# Reading a nanobody interface on a cupin protein

We start with a 126-residue nanobody that rests its CDR3 loop against the strands of a cupin domain-containing protein from Alphaproteobacteria, while CDR1 and CDR2 meet the target's loops. Every structure and binding outcome here is a prediction, with no experiment behind it.

The target: MTDWLKSLSYFRDNLGADGKPFFMGMAHGSMTVELYKPVGRDLQMPHAQDELYIVIAGSGTFSKAGELRPFAPGDVIFVEAGLEHRFESFSEDFETWVIFWGPKGGEPA

The starting nanobody: QVQLVESGGGLVQAGGSLRLSCAASGRTSIIGIMGWFRQAQGKEREFVATIDWSGGTTYYTNSVKGRFTISRDDATNTVYLQMNSLKPEDTAIYYCAAGGLGPGTDIEAEDEYIYWGQGTQVTVSS

A model of the two together, with the target as the first chain:
């Protein structure tokens, strides 16, 4: 039975259970929804799917393909599959939704 | 660019121990996870163990839990695989591998690891 509404507290309660700074709590087809709360540094490498970040809390700077921009709570950040990106700096309370979807290599333009 | 060099492989009797090393060089500040895969003759390469570079959390495939220990030395950017109670089925080429850690990362999936060593042979005789 698919639970179509999952609270932020559900994701927070499961975050870090296996030592990872992210938790995938919802999936449908190719789409997944994760909570991400990095500590210290964001050391991710490019992902195979297109993704969105939806900032829950905190502020900082985000890099995408060599371009750096500030972010704040409520911002939506789109990253195409395969592009180098990371949160270069972030406040201690930083926390974000991450949504992946679509085919490996991303949607056609 | 990251370069990985394995060492420590060899021939050992069943029940014995062996310690593998993997030294990372180059742009090592981008490493999020670093660990080991192995490939037995005629089989697909499989996950063995990895360590989260920042937090130090360790992950193991079920068949090696309790026998193998992964560790790191921050000063030398080196990971170690201590292999105890070795069995003939542990015979394989062991590869050091490194990748990122972030949302969507499947730490056991081979394609999450971008940088690879040349491999070192471990042979466990019965």
């Amino acid at each position: 039975m698919t639970d179509w509404l999952k609270s932020l507290s559900y994701f927070r309660d499961n975050l870090g259970a296996d030592g990872k700074p992210f938790f995938m709590g919802m999936a449908h087809g190719s789409m997944t929804v994760e909570l991400y709360k990095p500590v210290g540094r964001d050391l991710q490498m490019p992902h195979a799917q297109d993704e969105l970040y939806i900032v829950i809390a905190g502020s900082g700077t985000f890099s995408k393909a060599g371009e750096l921009r500030p972010f704040a709570p409520g911002d939506v950040i789109f990253v195409e599959a395969g592009l180098e990106h990371r949160f270069e700096s972030f406040s201690e309370d930083f926390e974000t939704w991450v949504i992946f979807w679509g085919p490996k290599g991303g949607e056609p333009a | 660019q990251v370069q990985l060099v394995e060492s420590g492989g060899g021939l050992v009797q069943a029940g014995g121990s062996l310690r593998l090393s993997c030294a990372a060089s180059g742009r090592t500040s981008i490493i999020g996870i670093m660990g080991w895969f192995r490939q037995a003759q005629g089989k697909e390469r499989e996950f063995v163990a990895t360590i989260d570079w920042s937090g130090g959390t360790t992950y193991y495939t079920n068949s090696v839990k309790g026998r193998f220990t992964i560790s790191r030395d921050d000063a030398t950017n080196t990971v170690y695989l201590q292999m105890n109670s070795l069995k003939p089925e542990d015979t394989a080429i062991y590869y050091c591998a490194a990748g990122g850690l972030g949302p969507g990362t499947d730490i056991e999936a081979e394609d999450e690891y971008i940088y690879w060593g040349q491999g070192t042979q471990v042979t466990v005789s019965s």

We number sequentially along each chain, without an antibody scheme. In CDR3, P103 nestles against target Y36, Y53, V98 and F100, and its backbone hydrogen-bonds to target H47. Binder L101 lies on target F22 and pairs its backbone with those of target L43 and Q44, while the backbone of binder G104 bonds to target E34. Binder T105, I107 and I114 lean on target F22, K20 and M45 respectively, and binder D111 forms a salt bridge with target K104.

In CDR1, the S29 backbone bonds to target R41, and I30 rests on target M45. In CDR2, Y59 lies along target K20 and bonds to the backbone of target D18. Each step modifies the best design so far, our working design.

## 1. G100L/Y115R

Under G100L/Y115R, interaction with the target is predicted to be strongly disfavoured. Binder G100 only grazes target L43 and M45, and binder Y115 grazes that same methionine, yet the variant has no reliable placement. We can't separate the two substitutions, and we keep neither.

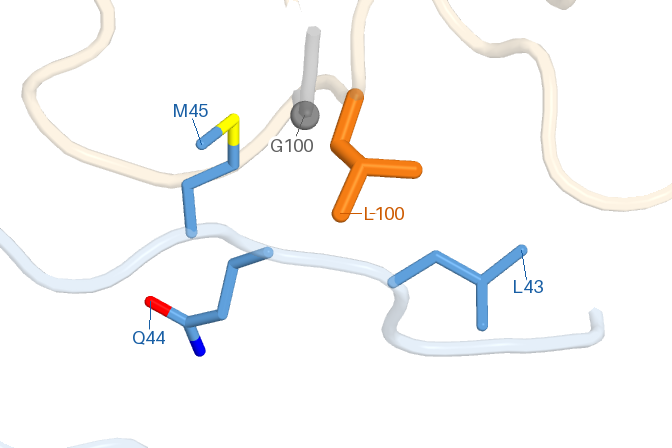
G100L near target L43, Q44 and M45, with the old side chain gray, the new one orange and target residues blue. The close-ups each come from a single predicted structure, whose polar contacts are dashed; only those that persist from model to model count as bonds in the text.

## 2. G100Q/P103L

The prediction for G100Q/P103L is sharply affinity-reducing. Glutamine adds bulk beside target L43 and M45, and leucine replaces the proline ring among the target's aromatics. Either could explain why no convincing complex emerges, so we drop both.

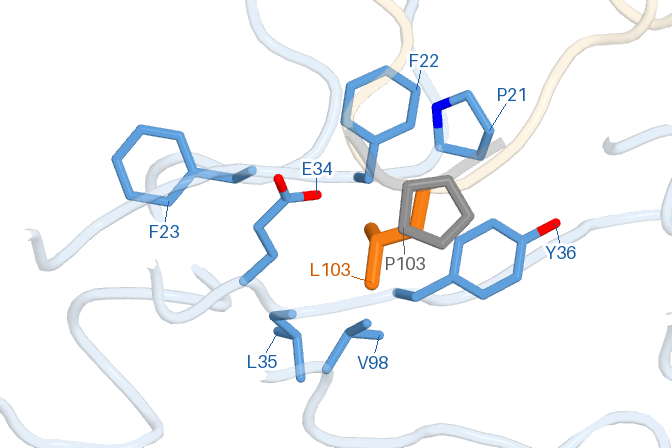
P103L, overlaid on the earlier pose, near target F22, Y36 and V98.

## 3. L101T

For L101T, we'd expect binding to be far weaker than the working design's. Threonine is shorter, more polar and branched near the backbone, so it plausibly covers target F22 less well. The binding geometry becomes uncertain, and leucine stays.

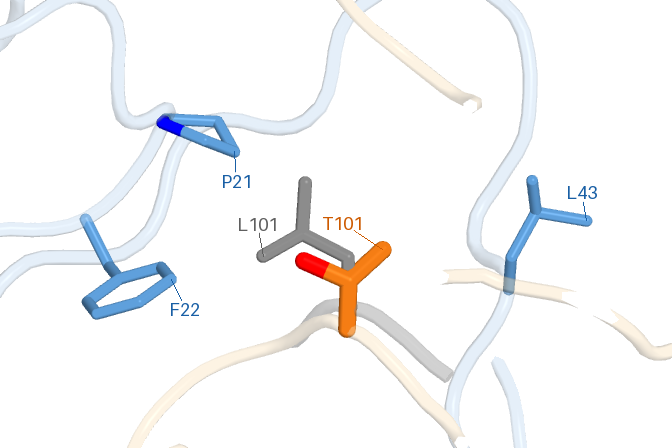
L101T beside target P21, F22 and L43.

## 4. P103K

With P103K, the modelled interaction is heavily disfavoured. Lysine brings a flexible, charged chain to a largely nonpolar target patch and removes proline's restraint on the backbone. Both may hurt, though we have no trustworthy structure to check. We keep proline.

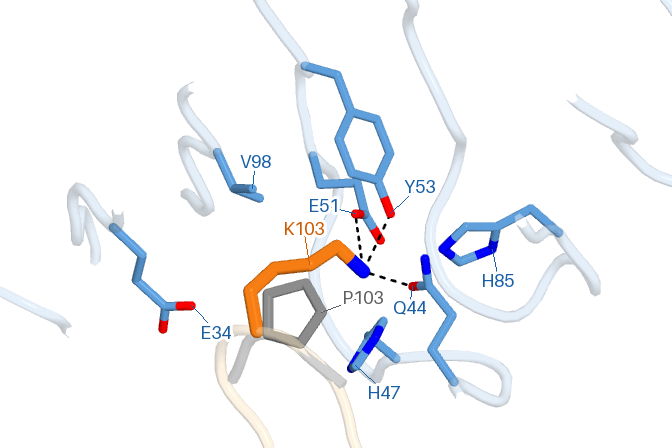
P103K among target E34, H47, E51 and Y53.

## 5. T57H/I114V

We'd label T57H/I114V as affinity-enhancing in the prediction. In CDR2, T57 hardly reaches target D18 and G19, whereas histidine lies against both and hydrogen-bonds to the D18 backbone. In CDR3, valine preserves isoleucine's contact with target M45. The new contacts suggest that histidine helps, but neither substitution is tested alone. Both enter the working design.

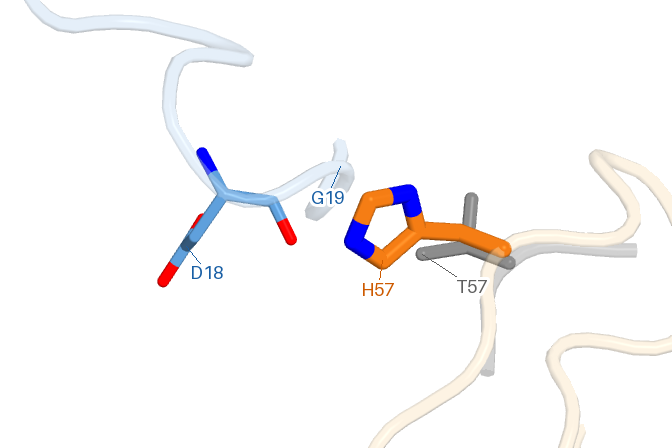
T57H beside target D18 and G19.

## 6. G32A/G102L

For G32A/G102L, we'd expect much weaker binding. Binder G32 skims target L43, and binder G102 passes lightly by target F22, Y36, Q44 and H47. Light contact at a glycine needn't mean spare room. With both enlarged, the nanobody finds no dependable position, and we discard the pair.

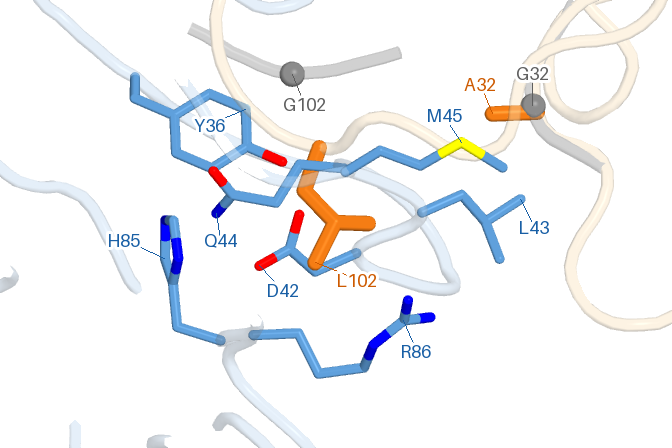
G32A/G102L, overlaid on the earlier pose, near target Y36, L43 and Q44.

## 7. G102V

Under G102V, interaction is predicted to be strongly disfavoured. Now the loss belongs to binder position 102 alone. Valine may crowd target Y36 and Q44, or resist a backbone shape that glycine adopts easily; the complex is too uncertain to tell. Glycine stays.

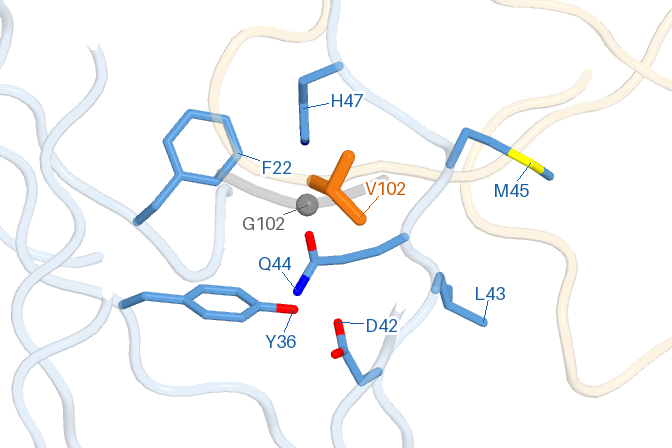
G102V near target F22, Y36, Q44 and H47.

## 8. Y115F

The computed verdict on Y115F is roughly affinity-neutral. Either ring merely brushes target M45, so the tyrosine hydroxyl seems to add little at this edge of CDR3. The working design keeps tyrosine.

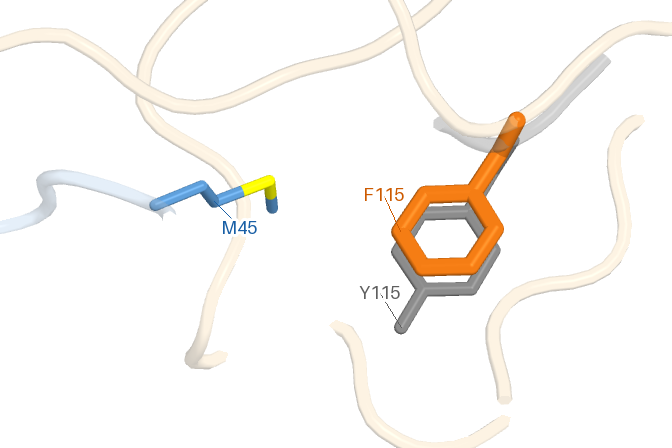
Y115F beside target M45.

## 9. I31N/P103V

For I31N/P103V, expected binding falls far below the working design's, with no well-defined complex. Binder I31 has only a glancing contact with target L43, which makes the loss of proline's packing the likelier cause, although this pair can't establish that. Neither goes forward.

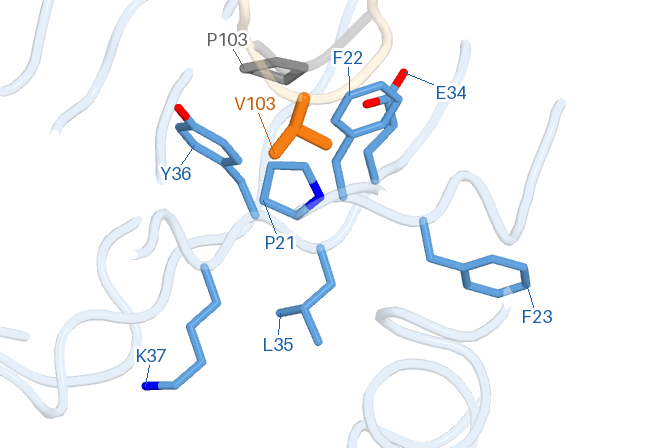
P103V, overlaid on the earlier pose, near target F22, E34 and Y36.

## 10. D52N/P103W

With D52N/P103W, the computed interaction is heavily disfavoured. Asparagine removes a charge near target G19, while tryptophan puts a large double ring where compact proline meets the target's strands. Crowding is plausible, but no reliable arrangement is there to confirm it. We set the pair aside.

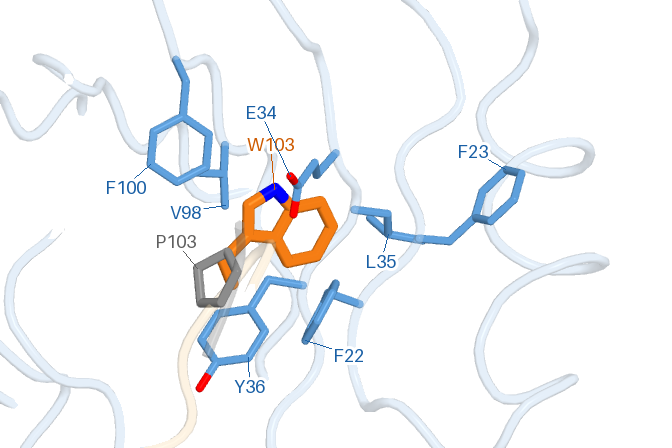
P103W, overlaid on the earlier pose, near target Y36, V98 and F100.

## 11. I107D

The prediction for I107D is strongly affinity-reducing. Isoleucine lies against target K20, and aspartate forms a salt bridge with it instead. Why isn't that an improvement? Lysine has a long hydrocarbon stem, and covering it may be worth more than a charge pair that competes with water. We retain isoleucine.

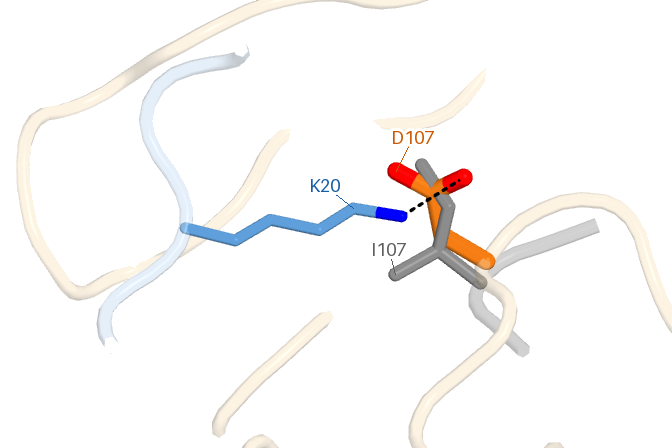
I107D beside target K20.

## 12. G100I

For G100I, we'd expect far weaker binding. This substitution alone leaves the nanobody without a clear placement, as both earlier variants involving binder G100 do. The loop probably needs glycine's small size or flexibility beside target L43 and M45, and glycine remains.

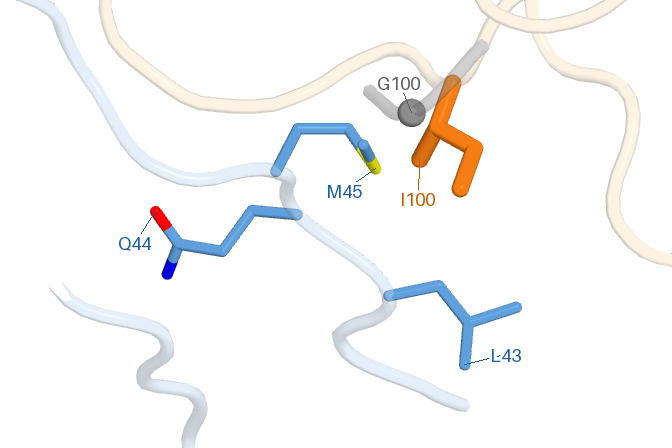
G100I near target L43, Q44 and M45.

## 13. G102F

Under G102F, the modelled interaction is strongly disfavoured. You might imagine phenylalanine stacking with target F22 or Y36, but no credible complex appears. As with valine and leucine, the side chain may simply not fit, so we keep glycine.

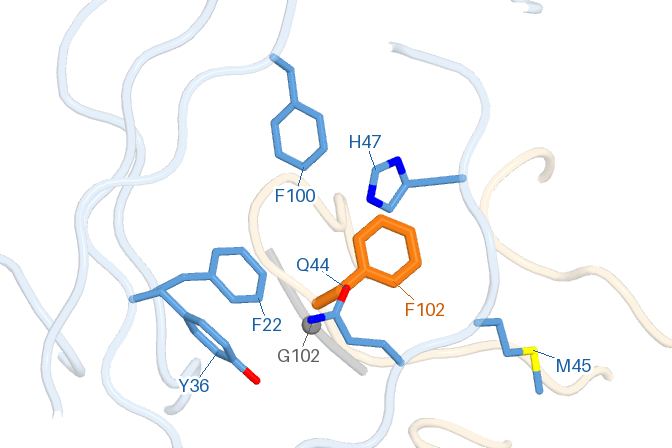
G102F among target F22, Y36, H47 and F100.

## 14. P103M

P103M earns a predicted label of sharply affinity-reducing. Methionine is nonpolar and adaptable, yet proline's fit against target Y36, V98 and F100 gives way to an uncertain placement. Hydrophobicity alone seems insufficient, and proline stays.

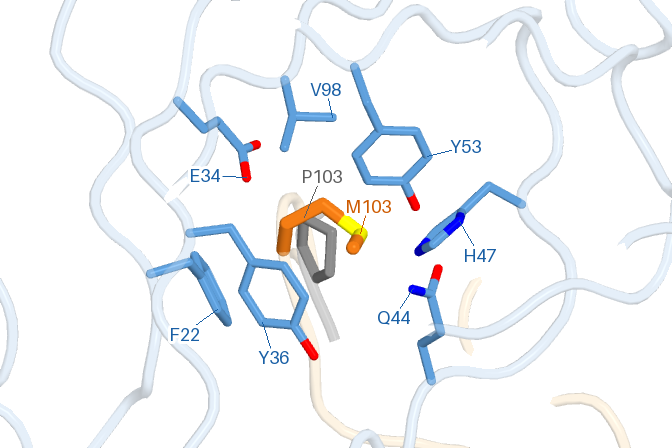
P103M among target Y36, H47, Y53 and V98.

## 15. D52N

For D52N, we'd expect binding to be stronger than the working design's. Aspartate only grazes target G19, while asparagine hydrogen-bonds to its backbone. The amide is similar in size but can donate a hydrogen bond, which may explain the gain. We carry it forward, and can now infer that P103W probably drives the loss in step 10.

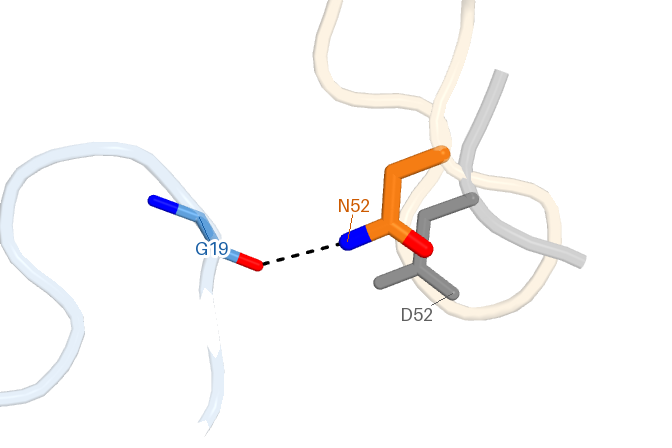
D52N beside target G19.

## 16. I30R

Under I30R, interaction with the target is predicted to be favoured. This CDR1 residue leaves target M45, lies against target R41 and R86, and hydrogen-bonds to the backbone of target D42. Elsewhere, binder L101 regains the backbone bond to target Q44 that we see in the starting design.

Bringing positive charges together sounds costly. But arginines can stack their flat ends, and the packing and hydrogen bonding may outweigh the repulsion. R30 joins the working design.

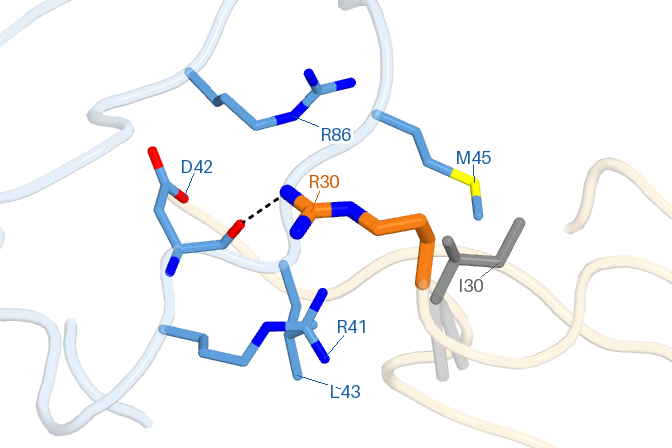
I30R near target R41, D42, M45 and R86.

## 17. S29P

The computed call on S29P is about affinity-neutral. Proline loses serine's backbone bond to target R41 and makes no lasting contact. Next door, binder R30 trades its bond to target D42 for a salt bridge with target E88. These changes may offset each other, and serine stays.

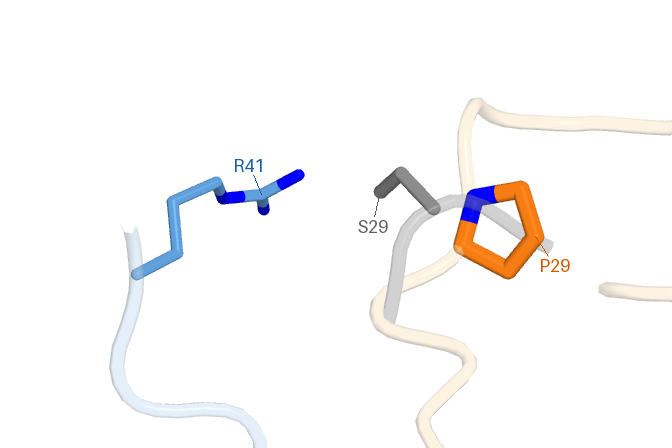
S29P beside target R41.

## 18. P103F

For P103F, we'd expect a large drop in binding. In the working design, proline now sits against target Y36, Q44, V98 and F100. Phenylalanine might suit those aromatic neighbours, but it yields no dependable complex, again suggesting that proline's shape matters. We leave it out.

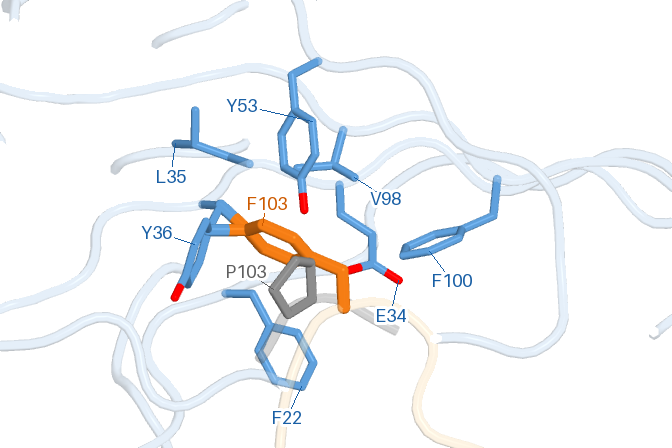
P103F among target Y36, Y53, V98 and F100.

## 19. L101V

With L101V, the predicted interaction is disfavoured. Valine keeps the backbone bonds to target L43 and Q44 and leucine's current contact with target P21, but it leans on target L43 instead of F22. Binder P103 also picks up target Y53. Losing the F22 contact seems to outweigh these gains, consistent with the result for the similarly short threonine. We keep leucine.

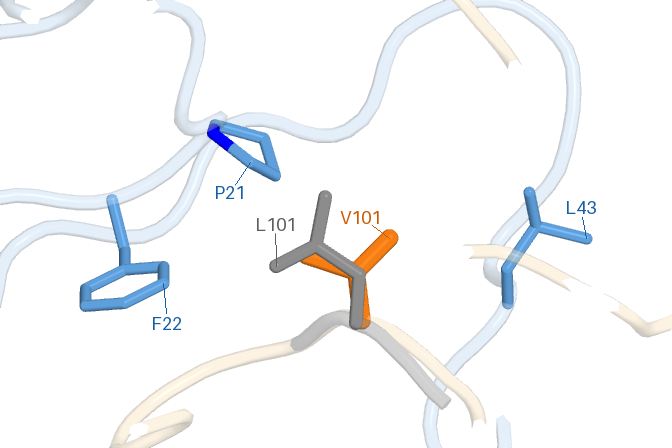
L101V beside target P21, F22 and L43.

## What this target wants from a binder

The best design overall is I30R/D52N/T57H/I114V. It has a confidently modelled interface and is predicted to bind far better than the start.

Its sequence: QVQLVESGGGLVQAGGSLRLSCAASGRTSRIGIMGWFRQAQGKEREFVATINWSGGHTYYTNSVKGRFTISRDDATNTVYLQMNSLKPEDTAIYYCAAGGLGPGTDIEAEDEYVYWGQGTQVTVSS

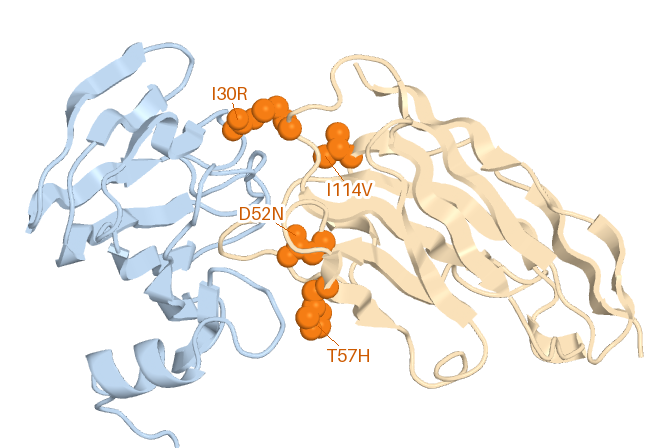
The final complex, with the target pale blue, the binder pale orange and side chains that differ from the start as orange spheres.

The predictions favour preserving the centre of CDR3: glycines at binder positions 100 and 102, a leucine at 101 long enough to reach target F22, and proline at 103 against target Y36, V98 and F100. They prefer nonpolar isoleucine to aspartate at binder position 107, beside target K20, while isoleucine and valine at 114 both maintain contact with target M45.

The predicted gains lie around that centre, where side chains can reach the target's loops: binder N52 bonding to the backbone of target G19, and binder R30 to that of target D42. Binder H57 covers target D18 and G19, though its benefit is seen only together with V114.

What should we avoid? The predictions argue against enlarging those CDR3 glycines, shortening the leucine, replacing the proline even with another hydrophobic residue, or trading the packing on target K20 for a salt bridge.